The target is an acylphosphatase from the PVC group.

Target sequence: MDSHGVTRTVHYSGHVQGVGFRYTSSRIARRFEVAGFVKNLPDGRVLLVAEGDAAEVTRFLTAVNDQLQANIRHADIVEAPAAGEFTHFEIR

Starting binder: GAKRDDLPWVLIYKNDPPGWSVRLIRIRFDTKEEAEAAFAAKKEEEAGNPYMRVLLQAGPPEIDFQ

Backbone model:
């Protein structure tokens, strides 16, 4: 149990569905020690949840932003202490 | 000289009150004028919140800015 990690819940808005966002972010996740998931929401947003060491999750989310910034108009990020819910990063 | 950065104008605000979840919002704008208007509006809205930081800049900062 990793009680010193964080979980960041991100809602992405913009031209984020139908552009390979989930595939791209999941590939990026393989380069980092993060777990969680990415999924499309019915309202057109993408939900991404990332759990891990705070610095590692920051580096992961920065990489996602750098690669997909032309598609991302708005990112809403909420951080909480990690609950140890995830073992790997998956597309949902 | 004046290398034109094609980076977007970005409004970032971070609310980090003691004992609460941290929330960070990053918004990309198409024009500087839109970004400046949003920046001024957000500063006025949050004028009484000492834990809210609001930043306007060209280009994408790291997600967790200090």
């Amino acid at each position: 149990m990793d009680s010193h990690g964080v979980t960041r819940t991100v809602h992405y808005s913009g031209h984020v569905q139908g552009v390979g966002f989930r595939y791209t972010s999941s590939r990026i996740a393989r380069r980092f020690e993060v777990a969680g998931f990415v999924k499309n929401l019915p309202d057109g947003r993408v939900l991404l949840v990332a759990e891990g060491d705070a610095a590692e999750v920051t580096r992961f989310l920065t990489a996602v932003n750098d690669q997909l910034q032309a598609n991302i108009r708005h990112a809403d990020i909420v951080e909480a202490p990690a609950a140890g819910e995830f073992t790997h990063f998956e597309i949902r | 000289g004046a290398k034109r950065d094609d980076l977007p104008w970005v409004l970032i605000y971070k609310n980090d009150p003691p004992g609460w979840s941290v929330r960070l919002i990053r918004i990309r704008f198409d024009t500087k004028e839109e970004a400046e208007a949003a920046f001024a509006a957000k500063k006025e809205e949050e004028a009484g919140n000492p834990y809210m930081r609001v930043l306007l800049q060209a280009g994408p900062p790291e997600i967790d800015f200090q």

All structures here are computed, and every verdict on binding comes from those models rather than from measurement.

## Candidate 1

Is the L7Y, R26L variant an improvement over the starting design? Yes, a large predicted improvement. Binder loop residue L7 has no steady contact, whereas Y7 lies against target Q69 and A70. In the binder's second strand, L26 gives up arginine's hydrogen bond to target N65, keeps the backbone pairing with A75 and nestles against A75 and I77. Binder W9 also settles onto target N65, Q69 and I72. Better burial of nonpolar surface may explain the gain, though neither mutation is tested alone. Both are carried forward.

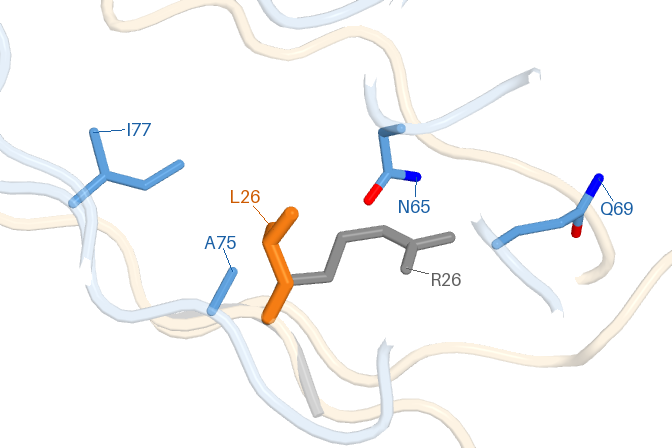
R26L beside target N65, Q69, A75 and I77, with the old side chain gray, the new one orange and target residues blue. The close-ups each come from a single predicted structure, whose polar contacts are dashed; the text follows the consensus of the predictions, so the two can differ.

## Candidate 2

What do R28K and F65Y do to target engagement? They probably weaken it greatly, and both are dropped. Binder R28, in the second strand, hydrogen-bonds to the backbone of target Q69 and A70, while loop residue F65 rests against target R8, I77 and E79. The variant cannot be placed with confidence. Lysine may not reproduce arginine's branched hydrogen bonding, or tyrosine's hydroxyl may fit poorly.

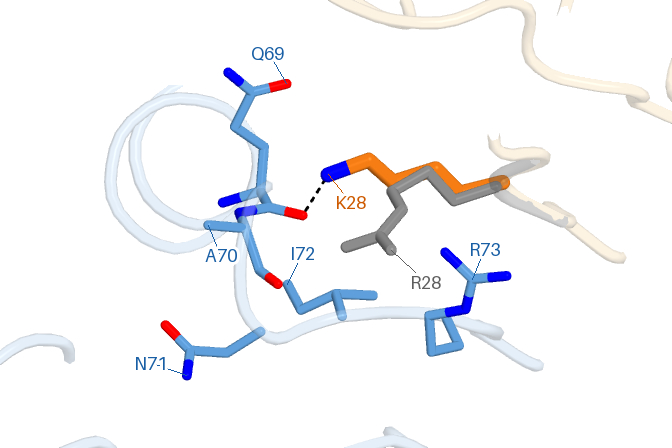
R28K with target Q69, A70, N71, I72 and R73.

## Candidate 3

Are W9Y and S21T likely to strengthen binding? No, they probably weaken it sharply. In the binder's first strand, W9 covers target N65, Q69 and I72, but Y9 holds no steady contact. In the second strand, S21 grazes target E79, whereas T21 meets V78. The smaller ring at position 9 is the likelier problem. Neither mutation is kept.

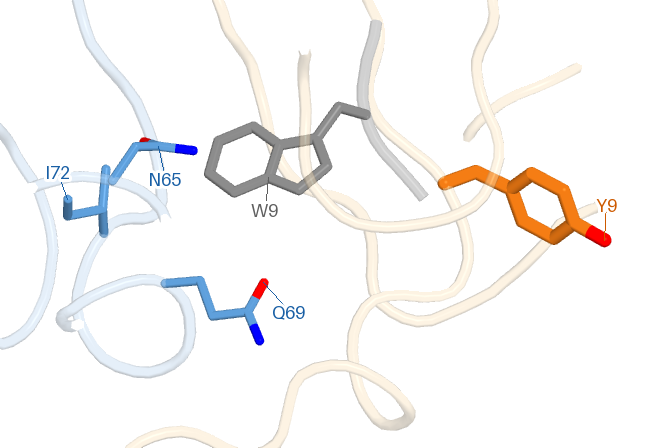
W9Y with target N65, Q69 and I72.

## Candidate 4

How does binding fare with R4G, I27M, P61F and F65Y? It is predicted to be badly impaired, so the set is discarded. Binder loop residues R4 and P61 and strand residue I27 only brush the target, while F65 sits against target R8, I77 and E79. Again no reliable complex emerges. F65Y is shared with candidate 2, which makes it a suspect without isolating it.

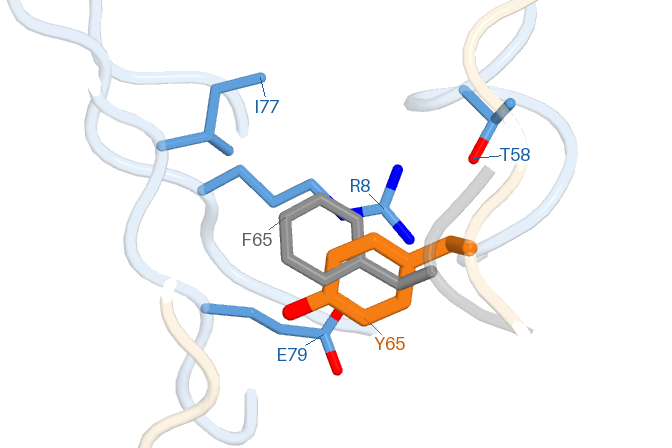
F65Y with target R8, T58, I77 and E79.

## Candidate 5

Is the R4A, R23T variant an improvement over the best design so far? No, it is a large predicted step backward, with no dependable binding position. Binder R4 only skims target Q69, but R23, in the second strand, forms a salt bridge with target D76 and leans on V78. Short, neutral threonine cannot supply that charge pair, a plausible cause.

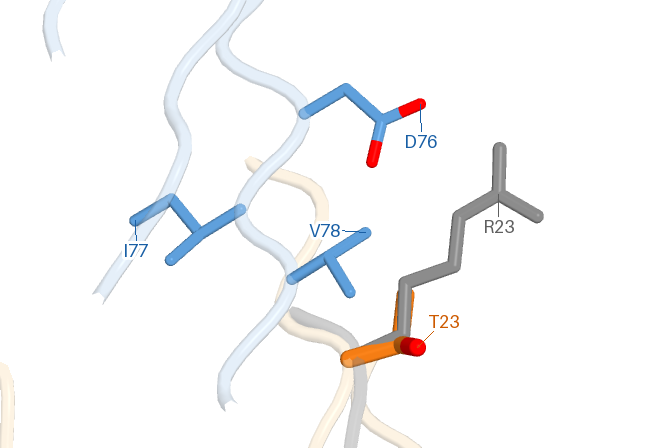
R23T with target D76, I77 and V78.

## Candidate 6

What is the consequence of W20K, L55E, I63V and D64N for engagement? Probably stronger engagement, and all four are carried forward. Binder strand residues K20 and E55 have no steady target contact. In the binder's terminal loop, V63 loses isoleucine's contact with target N65, keeps the backbone hydrogen bonds to T58 and T62 and adds one to R8. Binder N64 sits closer against target T58 than aspartate does. The loop may be better seated, but the credit is shared.

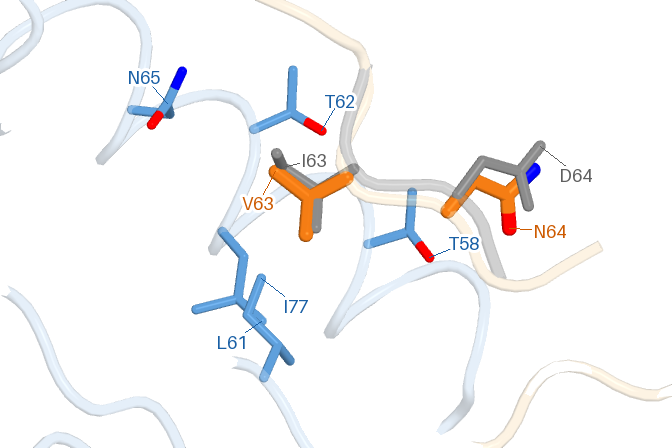
I63V and D64N with target T58, L61, T62, N65 and I77.

## Candidate 7

Are W9H, I25H, D30Y and E62S likely to strengthen binding? No, they probably weaken it greatly, and none is kept. Binder H25, in the second strand, gains a hydrogen bond to target H74. However, H9 loses tryptophan's contacts, and Y30 loses the loop aspartate's salt bridge with target R73. Binder position 62 stays marginal, and Y7 leaves target Q69 and A70. The losses apparently outweigh the new bond.

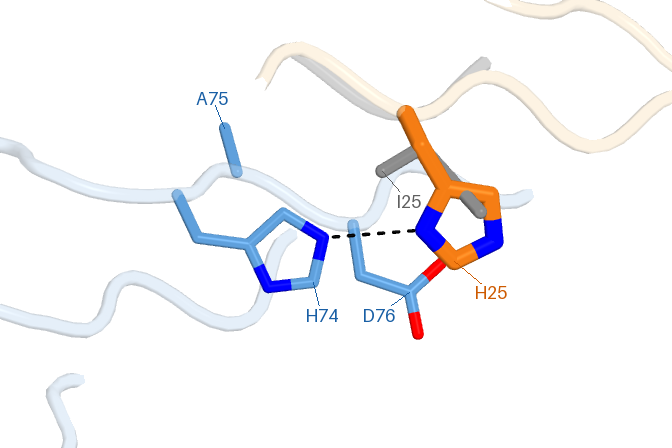
I25H with target H74, A75 and D76.

## Candidate 8

What is the binding outcome of D6K, L26W, I27E and F65R? Severely impaired binding is predicted, so all are dropped. Binder W26 spreads across target N65 and I72 through A75, and E27 reaches target H74. But K6 loses the loop aspartate's hydrogen bond to target Q69, and R65 loses phenylalanine's contacts. Binder W9 also leaves target N65, perhaps displaced by the new tryptophan.

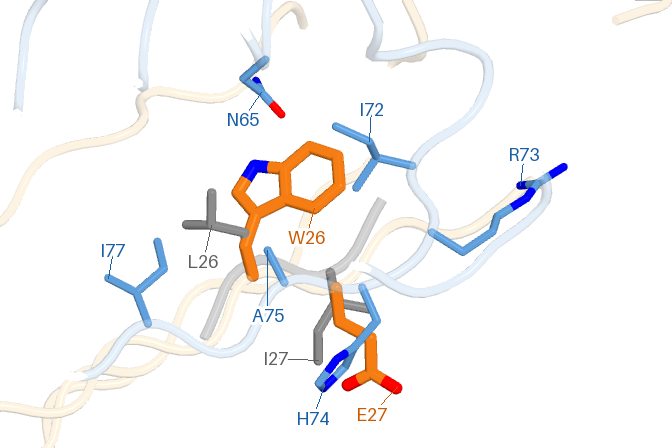
L26W and I27E with target N65, I72, R73, H74, A75 and I77.

## Candidate 9

Does the Y7H, E62T variant improve on the best design so far? No, it is predicted to be far worse. Binder Y7 lies against target Q69 and A70 and makes a backbone hydrogen bond to Q69, whereas H7 keeps no steady contact. Binder position 62 loses its faint touch, and W9 slips off target N65 and Q69. Histidine may be too small and polar to hold this loop against the target helix.

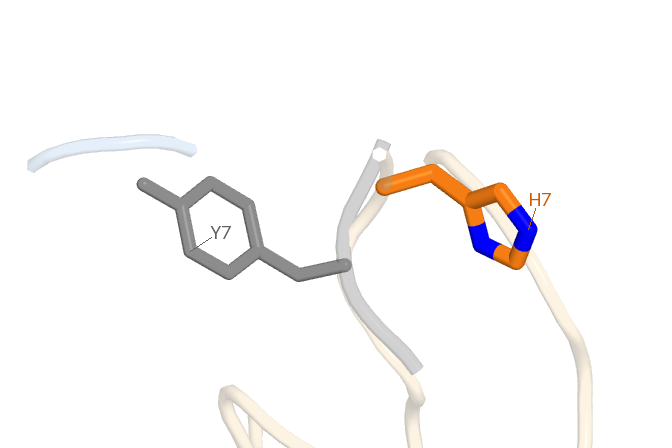
Y7H, with the old binder laid onto the new pose and no target residue close enough to draw.

## Candidate 10

How do W9Y and I27D affect engagement? It is probably much weaker, and both are dropped. Binder I27 only grazes target R73 and H74, whereas W9 covers N65, Q69 and I72. No trustworthy arrangement is found for the variant. Together with candidates 3 and 7, this suggests that position 9 needs tryptophan's broad ring.

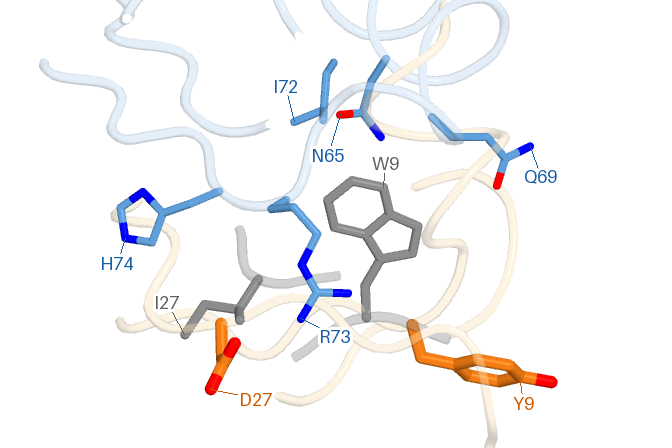
W9Y and I27D laid onto the earlier design's pose, with target N65, Q69, I72, R73 and H74.

## Candidate 11

Are R28Y and P60E likely to strengthen binding? No, a large loss is expected, and neither is kept. Binder Y28 hydrogen-bonds to target N65 but gives up arginine's bonds to the Q69 and A70 backbone. In the binder's terminal loop, P60 rests against target D66 and Q69. Its replacement bonds to Q69 but brings a negative charge near D66. Both the lost bonds and repulsion could contribute.

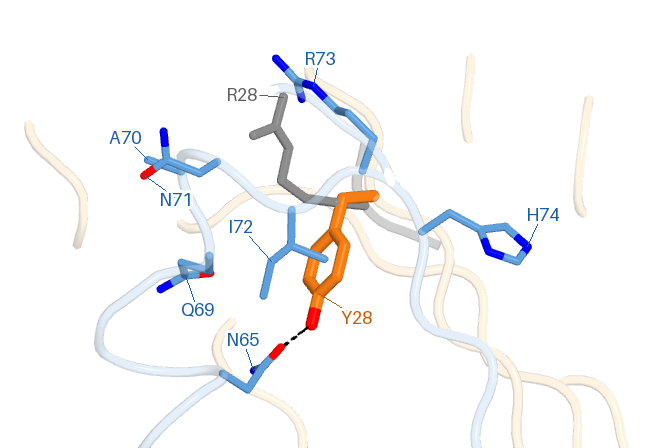
R28Y with target N65, Q69, A70, N71, I72, R73 and H74.

## Candidate 12

How does binding fare with V22I and E62R? The prediction is strong impairment, so both are discarded. Binder I22 keeps valine's backbone pairing with target E79, and R62 loses only glancing contact with target T58 and T62. These small changes do not explain the result, although binder Y7 also leaves target Q69 and W9 leaves N65.

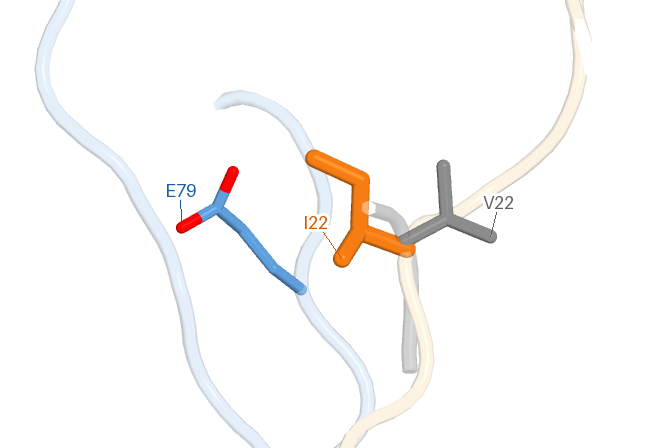
V22I with target E79.

## Candidate 13

Is the L24F, I25L variant an improvement over the best design so far? No, it is a large step backward in the model. Binder F24 keeps leucine's backbone pairing and contact with target I77, while L25 keeps H74 and adds D76. Nothing at the mutated sites explains the decline, but binder Y7 and W9 again lose part of their hold on the target helix.

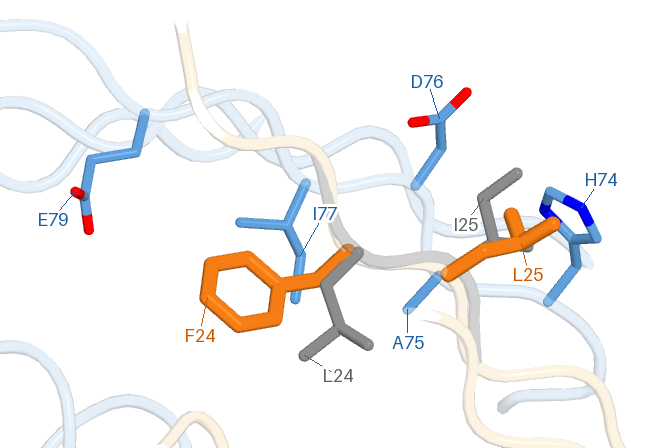
L24F and I25L with target H74, A75, D76, I77 and E79.

## Candidate 14

What do L26I and I27M mean for engagement? It probably weakens greatly, and both are dropped. Binder M27 gains firmer contact with target H74. Binder I26 keeps the backbone pairing with target A75 but loses leucine's side-chain contact with A75 and I77. Isoleucine branches nearer the backbone, so it may fit this nonpolar patch less well.

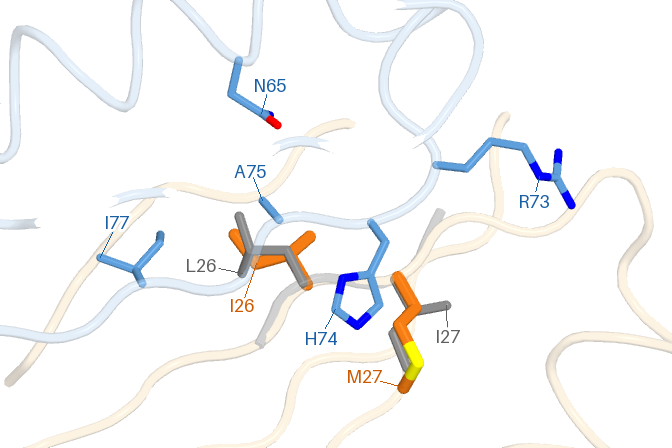
L26I and I27M with target N65, R73, H74, A75 and I77.

## Candidate 15

Are D30P and E62L likely to strengthen binding? No, they probably weaken it markedly, and neither is kept. Binder P30 cannot replace aspartate's salt bridge with target R73, and L62 makes no steady contact. Binder Y7 shifts from target Q69 and A70 to R73. As in candidate 7, the missing charge pair is a plausible contributor.

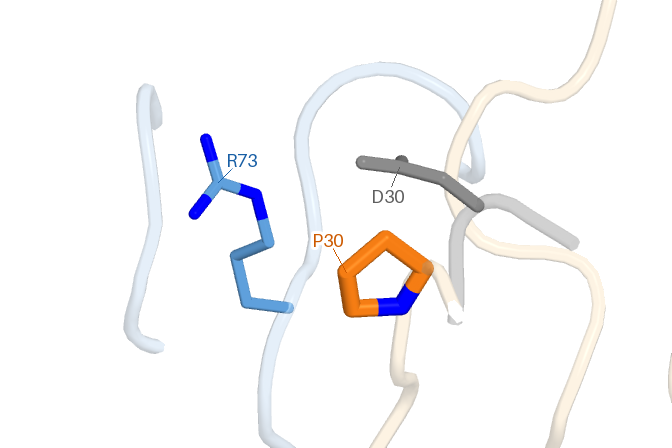
D30P with target R73.

## Candidate 16

What is the binding outcome of D5K and S21T? Improved binding is predicted, and both are carried forward. Like the residues they replace, binder K5 only skims target Q69 and T21 only skims E79. However, binder R4 gains a salt bridge with target D66. Swapping the neighboring negative charge for a positive one may free R4 to reach it. The return of S21T also supports W9Y as the problem in candidate 3.

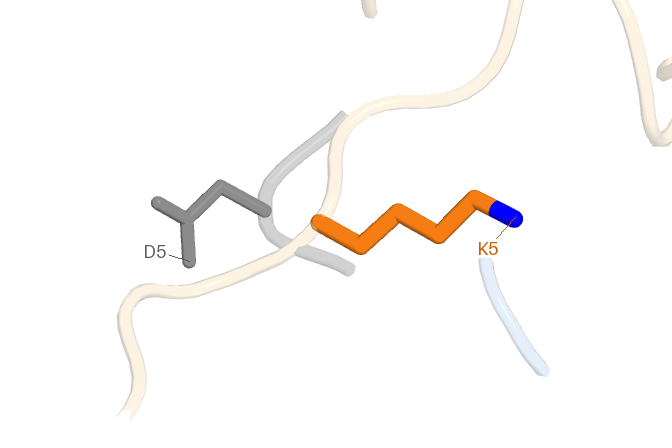
D5K, with no target residue close enough to draw.

## Candidate 17

Does the L26F, D30E variant improve on the best design so far? No, it is expected to be far worse. Binder F26 keeps leucine's contacts with target A75 and I77, but E30 loses the salt bridge with target R73 despite keeping the charge, so length may matter. Binder R4 also loses its bridge to target D66, and D6 and Y7 lose their hydrogen bonds to Q69.

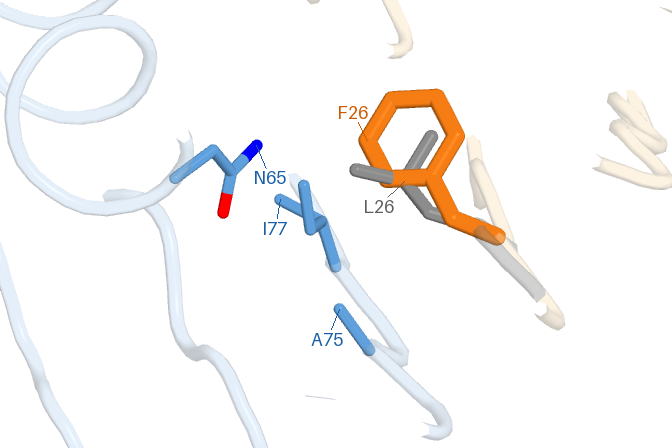
L26F with target N65, A75 and I77.

## Candidate 18

What is the consequence of R23W and F65L for engagement? It is probably far weaker, and the model cannot settle on a complex. Binder W23 has no charge to pair with target D76, and L65 lacks the ring that lies against target R8, I77 and E79. Either loss could be responsible, and both mutations are dropped.

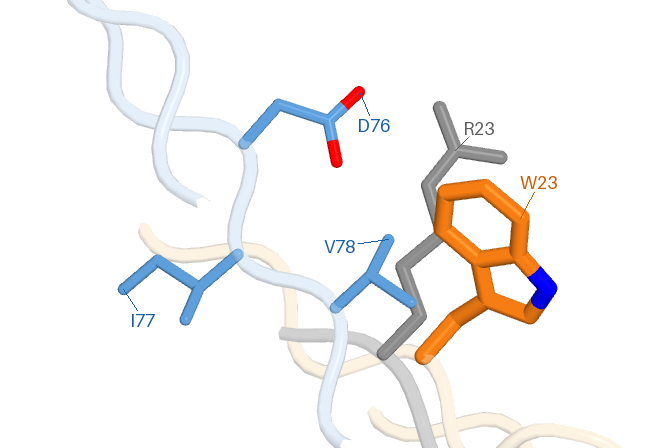
R23W laid onto the earlier design's pose, with target D76, I77 and V78.

## What this target wants

The best design is candidate 16, which carries D5K, L7Y, W20K, S21T, R26L, L55E, I63V and D64N. It has a confidently modelled interface and is predicted to bind far better than the start.

Final binder: GAKRKDYPWVLIYKNDPPGKTVRLILIRFDTKEEAEAAFAAKKEEEAGNPYMRVELQAGPPEVNFQ

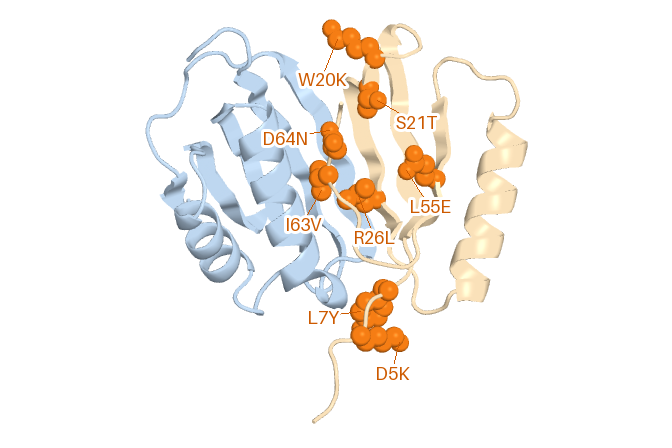
The whole final complex, with the target pale blue, the binder pale orange and side chains that differ from the start as orange spheres.

The predictions favor a binder strand that pairs its backbone, through positions 22, 24, 26 and 28, with target E79, I77, A75 and R73. Leucine suits binder positions 24 and 26, over the nonpolar patch around target I77. Binder R23 and D30 supply opposite charges for target D76 and R73, and R28 bonds to the backbone at the end of the target helix.

Along that helix, the models favor binder Y7 and W9 as broad rings around target Q69, with D6 hydrogen-bonding to it and R4 pairing with D66. At the binder's other end, V63 offers backbone hydrogen bonds, N64 meets target T58, and F65 covers target R8, I77 and E79.

The predictions disfavor smaller rings at binder positions 7 and 9, aromatic residues or isoleucine at 26, an acid at 60, and replacing R23, R28, D30 or F65. These mutations all come with others, so each warning is an inference. Even mild substitutions elsewhere deserve caution, since they often coincide with Y7 and W9 slipping from the target helix.